Mutations in a minibinder against the group II intron-encoded protein LtrA

The target is the bacterial group II intron-encoded protein LtrA.

Target sequence: MSLLPPTKVGKLQATLHAKAKESPSYRFYALYDKMYRADLLWHAFRICQVNGGAAGVDGQTFDDIEEYGTKKWLVELAEELRTHRYHPEPVRRVHIPKAGKPGATRPLGIPTIRTRVVMTAAMLVLEPIFETDLQPC

Starting binder sequence: QDIEEEIVEFIAEYEEVVEKKEYDREEYERLIDRIFRFLKKIRRAGYGVDSDDMIYLMHLAFIIRENFIRNQ

Co-folded model of the target and the binder:
Amino acid sequence: MSLLPPTKVGKLQATLHAKAKESPSYRFYALYDKMYRADLLWHAFRICQVNGGAAGVDGQTFDDIEEYGTKKWLVELAEELRTHRYHPEPVRRVHIPKAGKPGATRPLGIPTIRTRVVMTAAMLVLEPIFETDLQPC
Amino acid sequence: QDIEEEIVEFIAEYEEVVEKKEYDREEYERLIDRIFRFLKKIRRAGYGVDSDDMIYLMHLAFIIRENFIRNQ
């Protein structure tokens, strides 16, 4: 299920869409400056929390994060991103059944919750930039 | 070919790209552009921004970026 973004996140996406139209080189570099915004990380966290999923290599659960303090956890993550101390974390490699093909399997990388939140936030920034790649000119 | 098979093949290819570690700027930009276009394709096919495959693909993009920056 897709959550509706908060008004501030929606306004950010509209701004990014407009900026991407003005500057075709506005790509991955612009993404990084936006992904540690508190409102964006909160929205990404809510999306991930609603969808749940298996634990990654650190075994951390959403219940663990709530016990720790969700706000504190997100503030600390945002600070890691802002100060360039966040680095890609290992995924837990598993094999799962292929959709609609009994007996067949495929590999899947199970991310940590931190990875899920960061990459979901990145996707939320990237989507409006994708739309400018279809410029009619 | 079904989208799940495309995802599996794309991931396998990009895991090899990650292992190479060295790219010139032109190659790096093509690699990033290609994975972003693939993310757009599978997003349109109904994969959520928080699906495991979407997240892993974006994760690979971040590793490629880190490899490029580190080797400059």

All structures and effects on binding are computed from a model's assessment of the interface, not measured.

In round 1, with E15→K/I32→L/H59→D in place, predicted binding falls sharply from that of the starting design, the first reference. The binder adopts a different pose, and its residue 32 moves from target F28 to F130. Binder K15 loses the salt bridge to target R93, as expected of a charge reversal, while D59 keeps neither the packing on target P88 nor the hydrogen bond to the E89 backbone. The mutations are discarded.

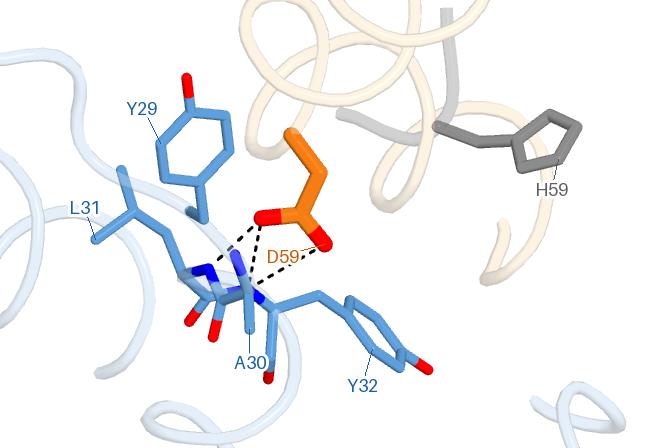
H59→D near target Y29, A30, L31 and Y32, with the old binder laid onto the new pose, the old side chain gray, the new one orange and target residues blue. Throughout, dashed lines are the polar contacts of just the one model drawn; the text follows the consensus of the predictions, so the two can differ.

Round 2 enters D2→N/R43→Y/D52→S, with essentially no predicted change from the reference. Salt bridges to target K101, E127 and R116 disappear. Binder Y43 instead lies against target F130 and hydrogen-bonds to E127 and E131, while binder K40 pairs with target D133, which may compensate. The reference stands.

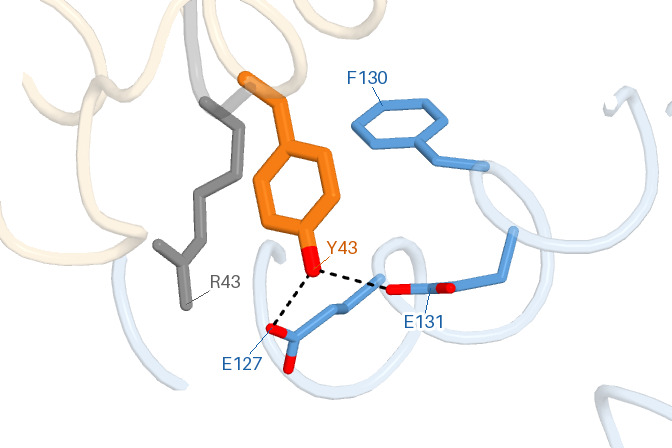
R43→Y beside target E127, F130 and E131.

For D2→W/H59→N in round 3, the model returns roughly unaltered binding. Binder position 2 again gives up target K101, suggesting that this salt bridge is dispensable. Binder N59 trades target P88 for M119 but preserves the hydrogen bond to the E89 backbone, which an amide can donate as histidine does. Neither mutation is kept.

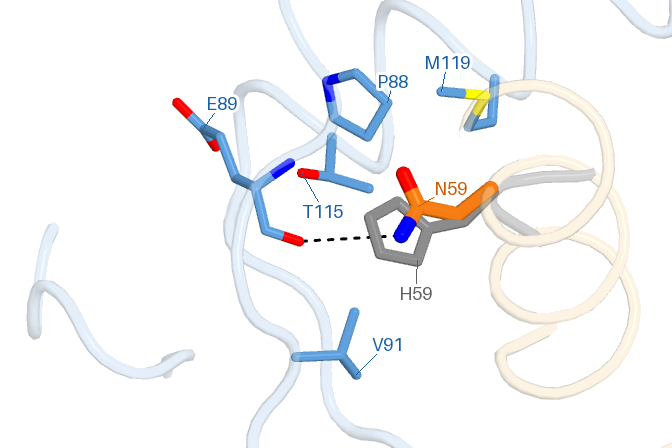
H59→N near target P88, E89 and M119.

With F36→A/K40→R in round 4, predicted binding falls. Binder F36 spans target F28, L126 and F130, whereas alanine reaches only F130, and binder F62 and R65 also lose target F28. Binder R40 exchanges target L134 and a hydrogen bond to the F130 backbone for a salt bridge with D133. Reduced hydrophobic burial plausibly explains the decline, and the pair is dropped.

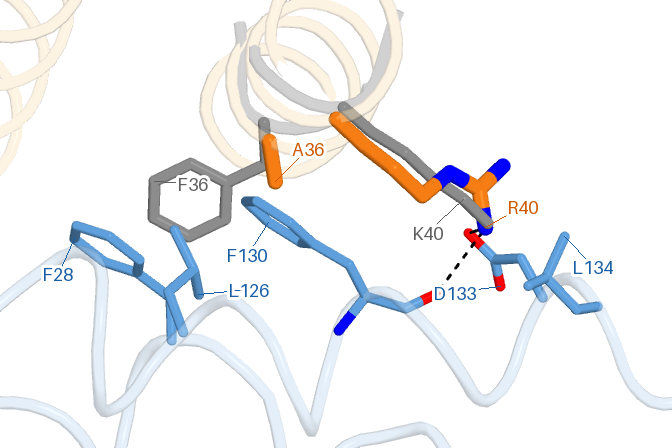
F36→A/K40→R with target F28, L126, F130, D133 and L134.

Round 5 enters R25→K/H59→K, a predicted improvement on the reference. Binder position 25 loses only a glancing contact with target Y29. Binder K59 retains target P88 and the E89 backbone hydrogen bond and adds M119, while binder Y56 gains a hydrogen bond to target R93. Lysine's long hydrocarbon stem and terminal donor appear to suit this partly nonpolar site, although the two mutations are not tested separately. Both pass into the new reference.

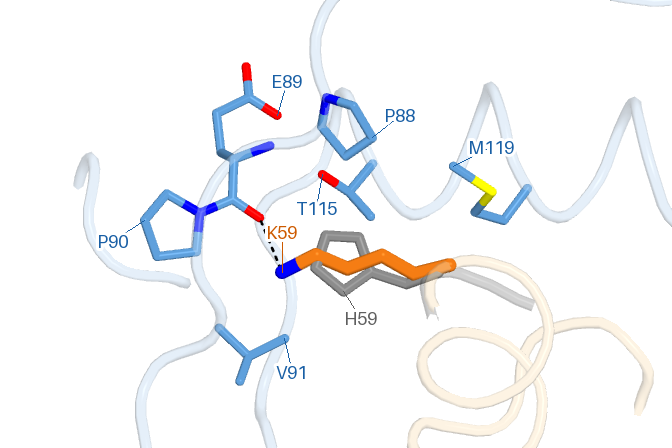
H59→K among target P88, E89, T115 and M119.

For D53→W/M54→W in round 6, the model returns severely impaired binding. Binder W53 replaces a salt bridge to target R106 with packing on I96, R106 and P107, and binder W54 extends beyond target M123 to F130. The pose shifts, and binder E4 loses its hold on target A99 and R106. Two adjacent indoles may be too bulky for the original seating, and neither is retained.

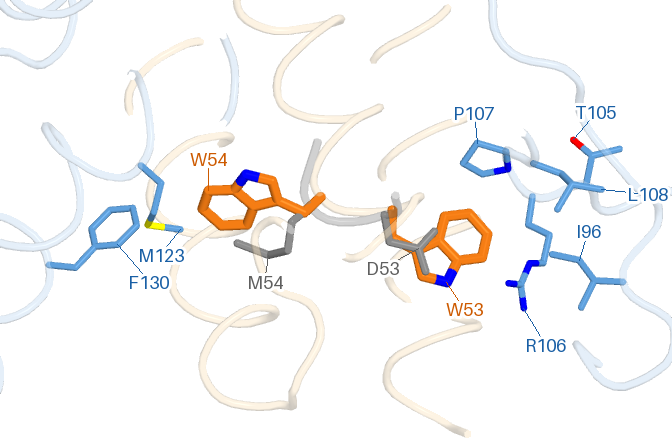
D53→W/M54→W with target I96, R106, P107, M123 and F130.

With E4→W/I55→F in round 7, predicted binding drops steeply, and no reliable complex emerges. In the reference, which stands, binder E4 pairs with target R106, and binder I55 sits among target P111, T115, R116, M119 and T120. Tryptophan removes the charge, and phenylalanine may overfill that enclosed site.

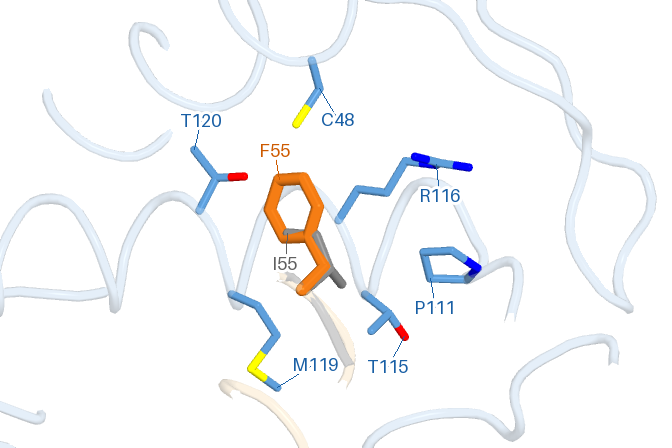
I55→F laid onto the reference pose, among target P111, T115, R116, M119 and T120.

Round 8 enters E15→W/F36→W, a large predicted regression, and is rejected. The binder's placement is uncertain, so only the old contacts offer clues. Binder W15 cannot form the salt bridge to target R93, and W36 may fit the surface of target F28 and L126 less well than phenylalanine.

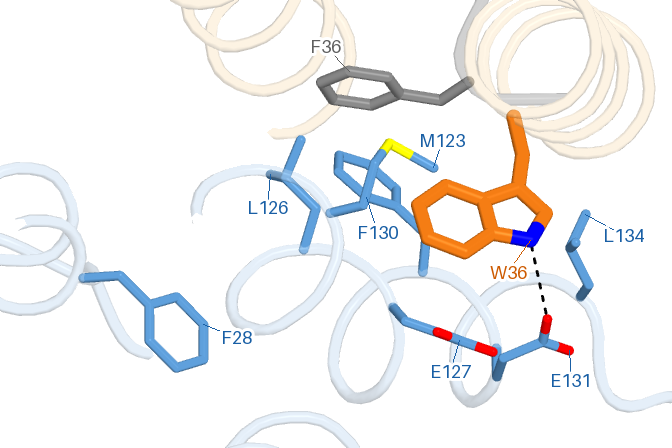
F36→W near target F28, L126 and F130.

For Y28→F/E29→D/I55→V in round 9, the model returns improved binding. Binder F28 still rests on target Y29, while binder D29 loses the salt bridge to target R27. Binder V55 keeps target P111, T115, R116 and M119 but releases T120. Binder D50 now touches target T120 and gains a backbone hydrogen bond with R116, so the smaller valine may let the neighboring loop settle closer. No mutation can be credited alone, and all three join the reference.

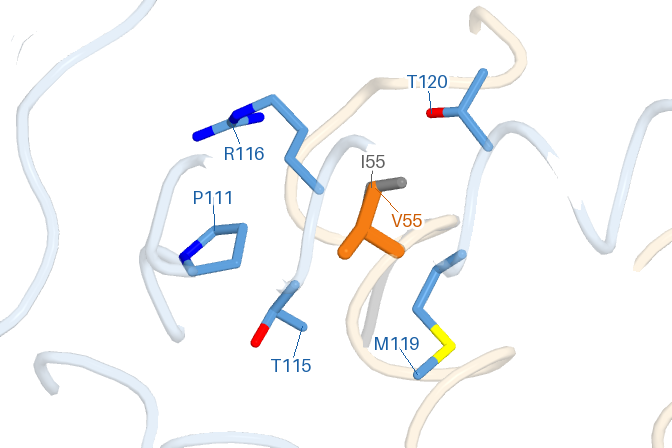
I55→V among target P111, T115, R116, M119 and T120.

With M54→S/F62→I in round 10, predicted binding falls sharply, leaving no dependable pose. In the reference, binder M54 covers target M123, and binder F62 fills a pocket of target Y32, M35, Y86, P88 and M119. Both replacements are smaller and probably leave hydrophobic surface uncovered. They are discarded.

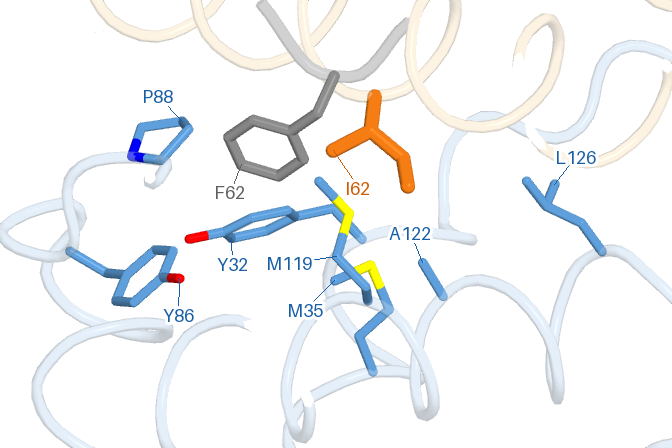
F62→I with target Y32, M35, Y86, P88 and M119.

Round 11 enters F36→D/Y56→I/F62→L, a large predicted step back, and the model cannot settle on a complex. The binder loses three aromatic rings, including Y56, which lies on target V91 and hydrogen-bonds to R93. Binder D36 would also place a charge against the nonpolar target F28, L126 and F130. The reference is unchanged.

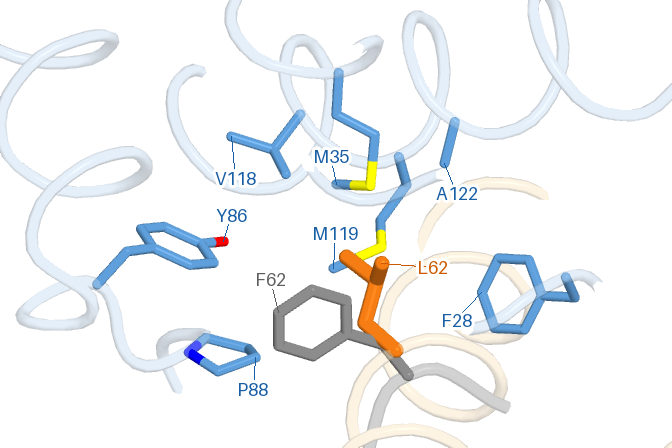
F62→L laid onto the reference pose, near target M35, Y86, P88 and M119.

For E4→D/D52→N in round 12, the model returns about the same binding. Binder D4 exchanges the hydrogen bond to the target A99 backbone for contact with R106. Binder N52 stays against target L108 and P111 but loses the salt bridge to R116. Binder D50 takes over that pairing, which may explain the tolerance. Neither mutation is carried forward.

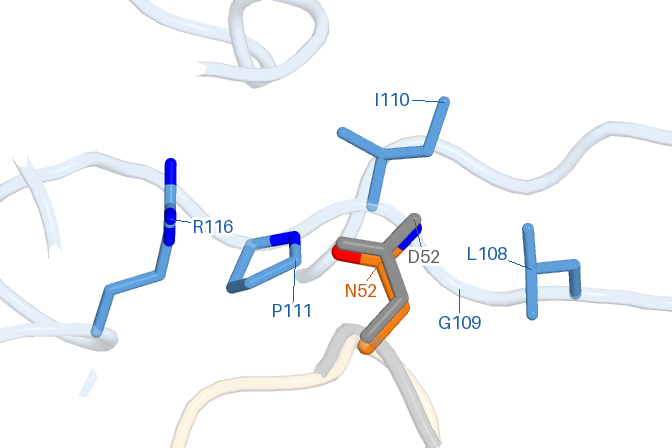
D52→N beside target L108, P111 and R116.

With D50→L/M54→W/K59→H in round 13, predicted binding declines steeply. Binder D50 contacts target I47, C48, N51, R116 and T120, but leucine keeps only N51. Binder W54 remains on target M123, which binder L39 no longer reaches, and binder H59 lacks the hydrogen bond to target E89 here. Disruption of two polar anchors is a plausible cause, and the set is rejected.

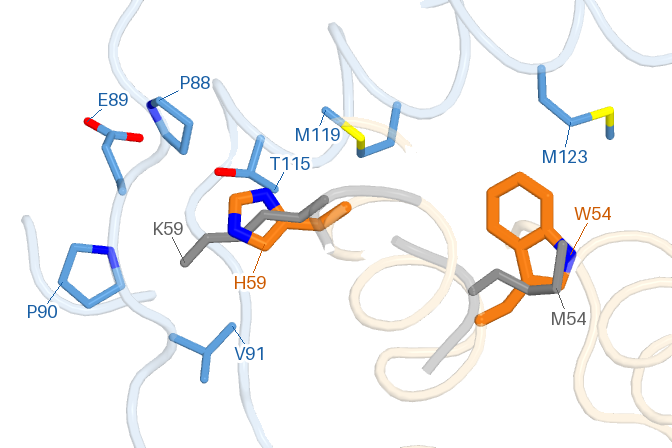
M54→W/K59→H with target P88, E89, T115, M119 and M123.

Round 14 enters E5→H/F62→K, a large predicted regression with no trustworthy pose. Binder E5 supplies a salt bridge to target K101 in the reference. The likelier liability is binder K62, which would bury a charge in the hydrophobic pocket around target M35 and Y86. Both mutations are dropped.

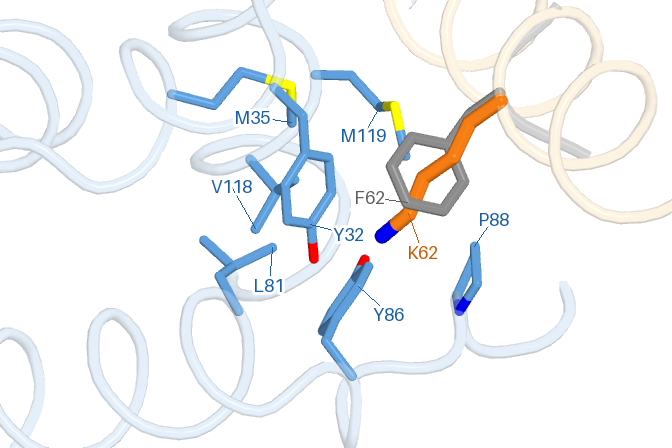
F62→K laid onto the reference pose, among target Y32, M35, Y86, P88 and M119.

For F36→V/K40→F/R65→M in round 15, the model returns greatly impaired binding. Binder V36 loses target F28 and L126, as alanine does. Binder M65 abandons arginine's packing on target F28, Y29 and Y32 and its hydrogen bond to the Y29 backbone. Binder F40 adds target F130 and E131, apparently too little to compensate, and the reference stands.

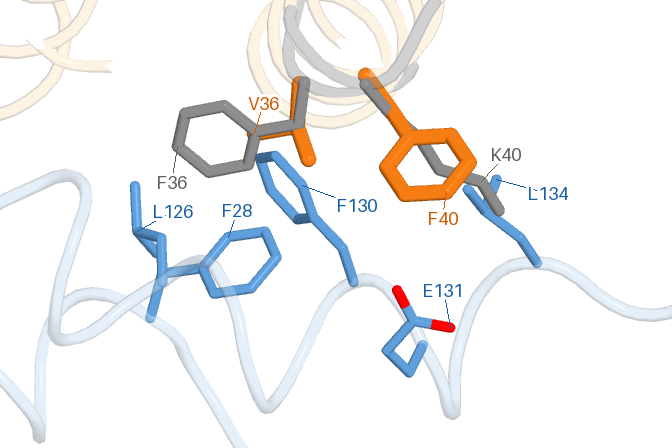
F36→V/K40→F with target F28, L126, F130, E131 and L134.

With E15→R/K25→Q in round 16, predicted binding falls far, and the binder's position becomes uncertain. Binder K25 only grazes target Y29, so the probable cause is R15, which turns attraction to target R93 into a meeting of like charges. Neither mutation is kept.

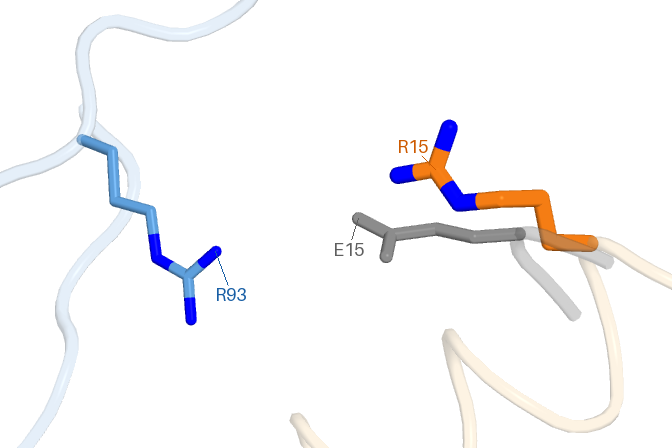
E15→R beside target R93.

Round 17 enters K40→E/M54→K, a severe predicted setback that yields no credible complex. In the reference, binder K40 rests on target L134 and binder M54 on target M123. A charge at position 54 probably suits that nonpolar contact poorly, though the reversal at 40 may contribute. The pair is discarded.

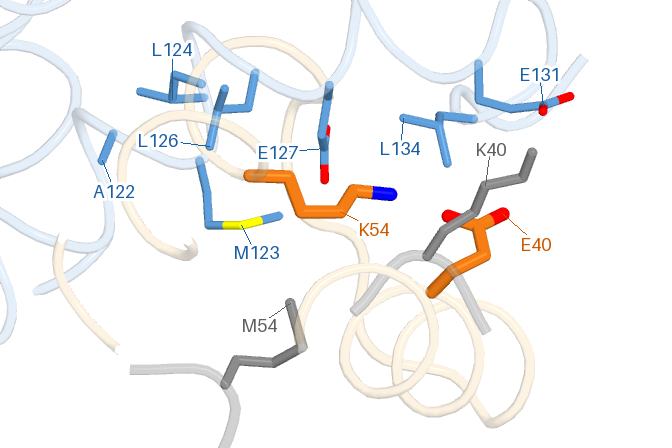
K40→E/M54→K laid onto the reference pose, near target M123, E127, E131 and L134.

For K59→Y/R65→N/I69→E in round 18, the model returns impaired binding. Binder Y59 keeps the hydrogen bond to target E89 and packs more widely, and binder E69 newly touches target H84, but binder N65 retains only target Y32. The pose shifts, costing binder E4, E5 and V8 contacts and bringing binder E19 near the like-charged target E89. These costs seem to outweigh the added packing, and the reference is retained.

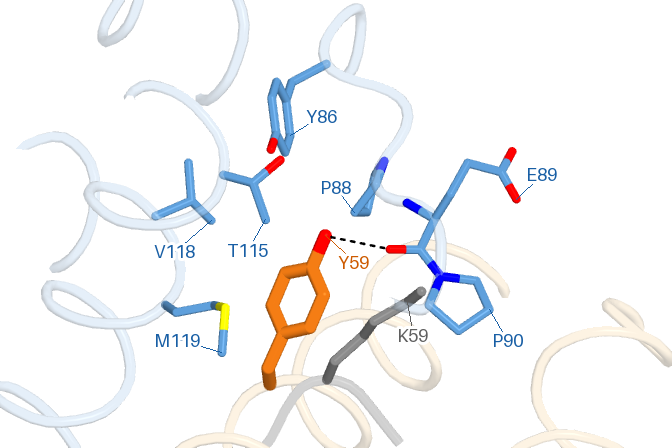
K59→Y among target P88, E89, T115, V118 and M119.

The best design overall is that of round 9, which carries R25→K/Y28→F/E29→D/I55→V/H59→K and is predicted to bind far better than the start.

Final binder sequence: QDIEEEIVEFIAEYEEVVEKKEYDKEEFDRLIDRIFRFLKKIRRAGYGVDSDDMVYLMKLAFIIRENFIRNQ

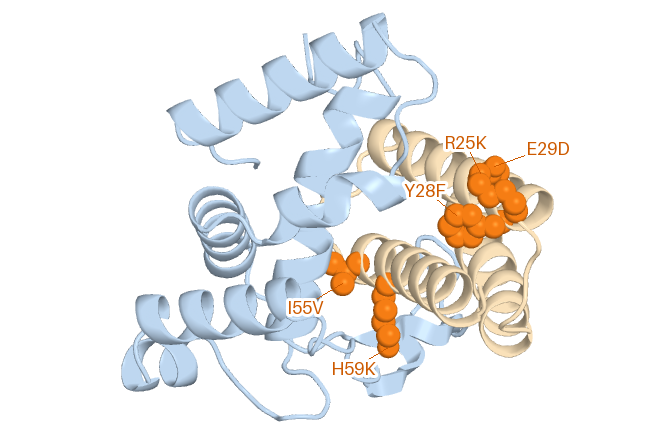
The final complex, with the target pale blue, the binder pale orange and side chains that differ from the start as orange spheres.

Against LtrA, the predictions favor a closely fitted hydrophobic center with polar anchors around it, although every preference is inferred from combined mutations. The center calls for phenylalanine at binder position 62, in the pocket of target Y32, M35, Y86, P88 and M119, and at 36, across target F28, L126 and F130. It also favors methionine at binder 54, against target M123, and a compact branched residue such as valine at binder 55.

The favored anchors on the binder are glutamate at 15 for target R93, aspartate at 50 for target N51, lysine at 59 for the target E89 backbone, and arginine at 65 for the target Y29 backbone. Binder D53 and Y56 also appear worth preserving, whereas the salt bridges at binder 2, 43 and 52 seem replaceable. The predictions disfavor charges in the hydrophobic center, smaller residues at binder 36 or 62, bulky aromatics at 53 to 55, and a positive charge facing target R93.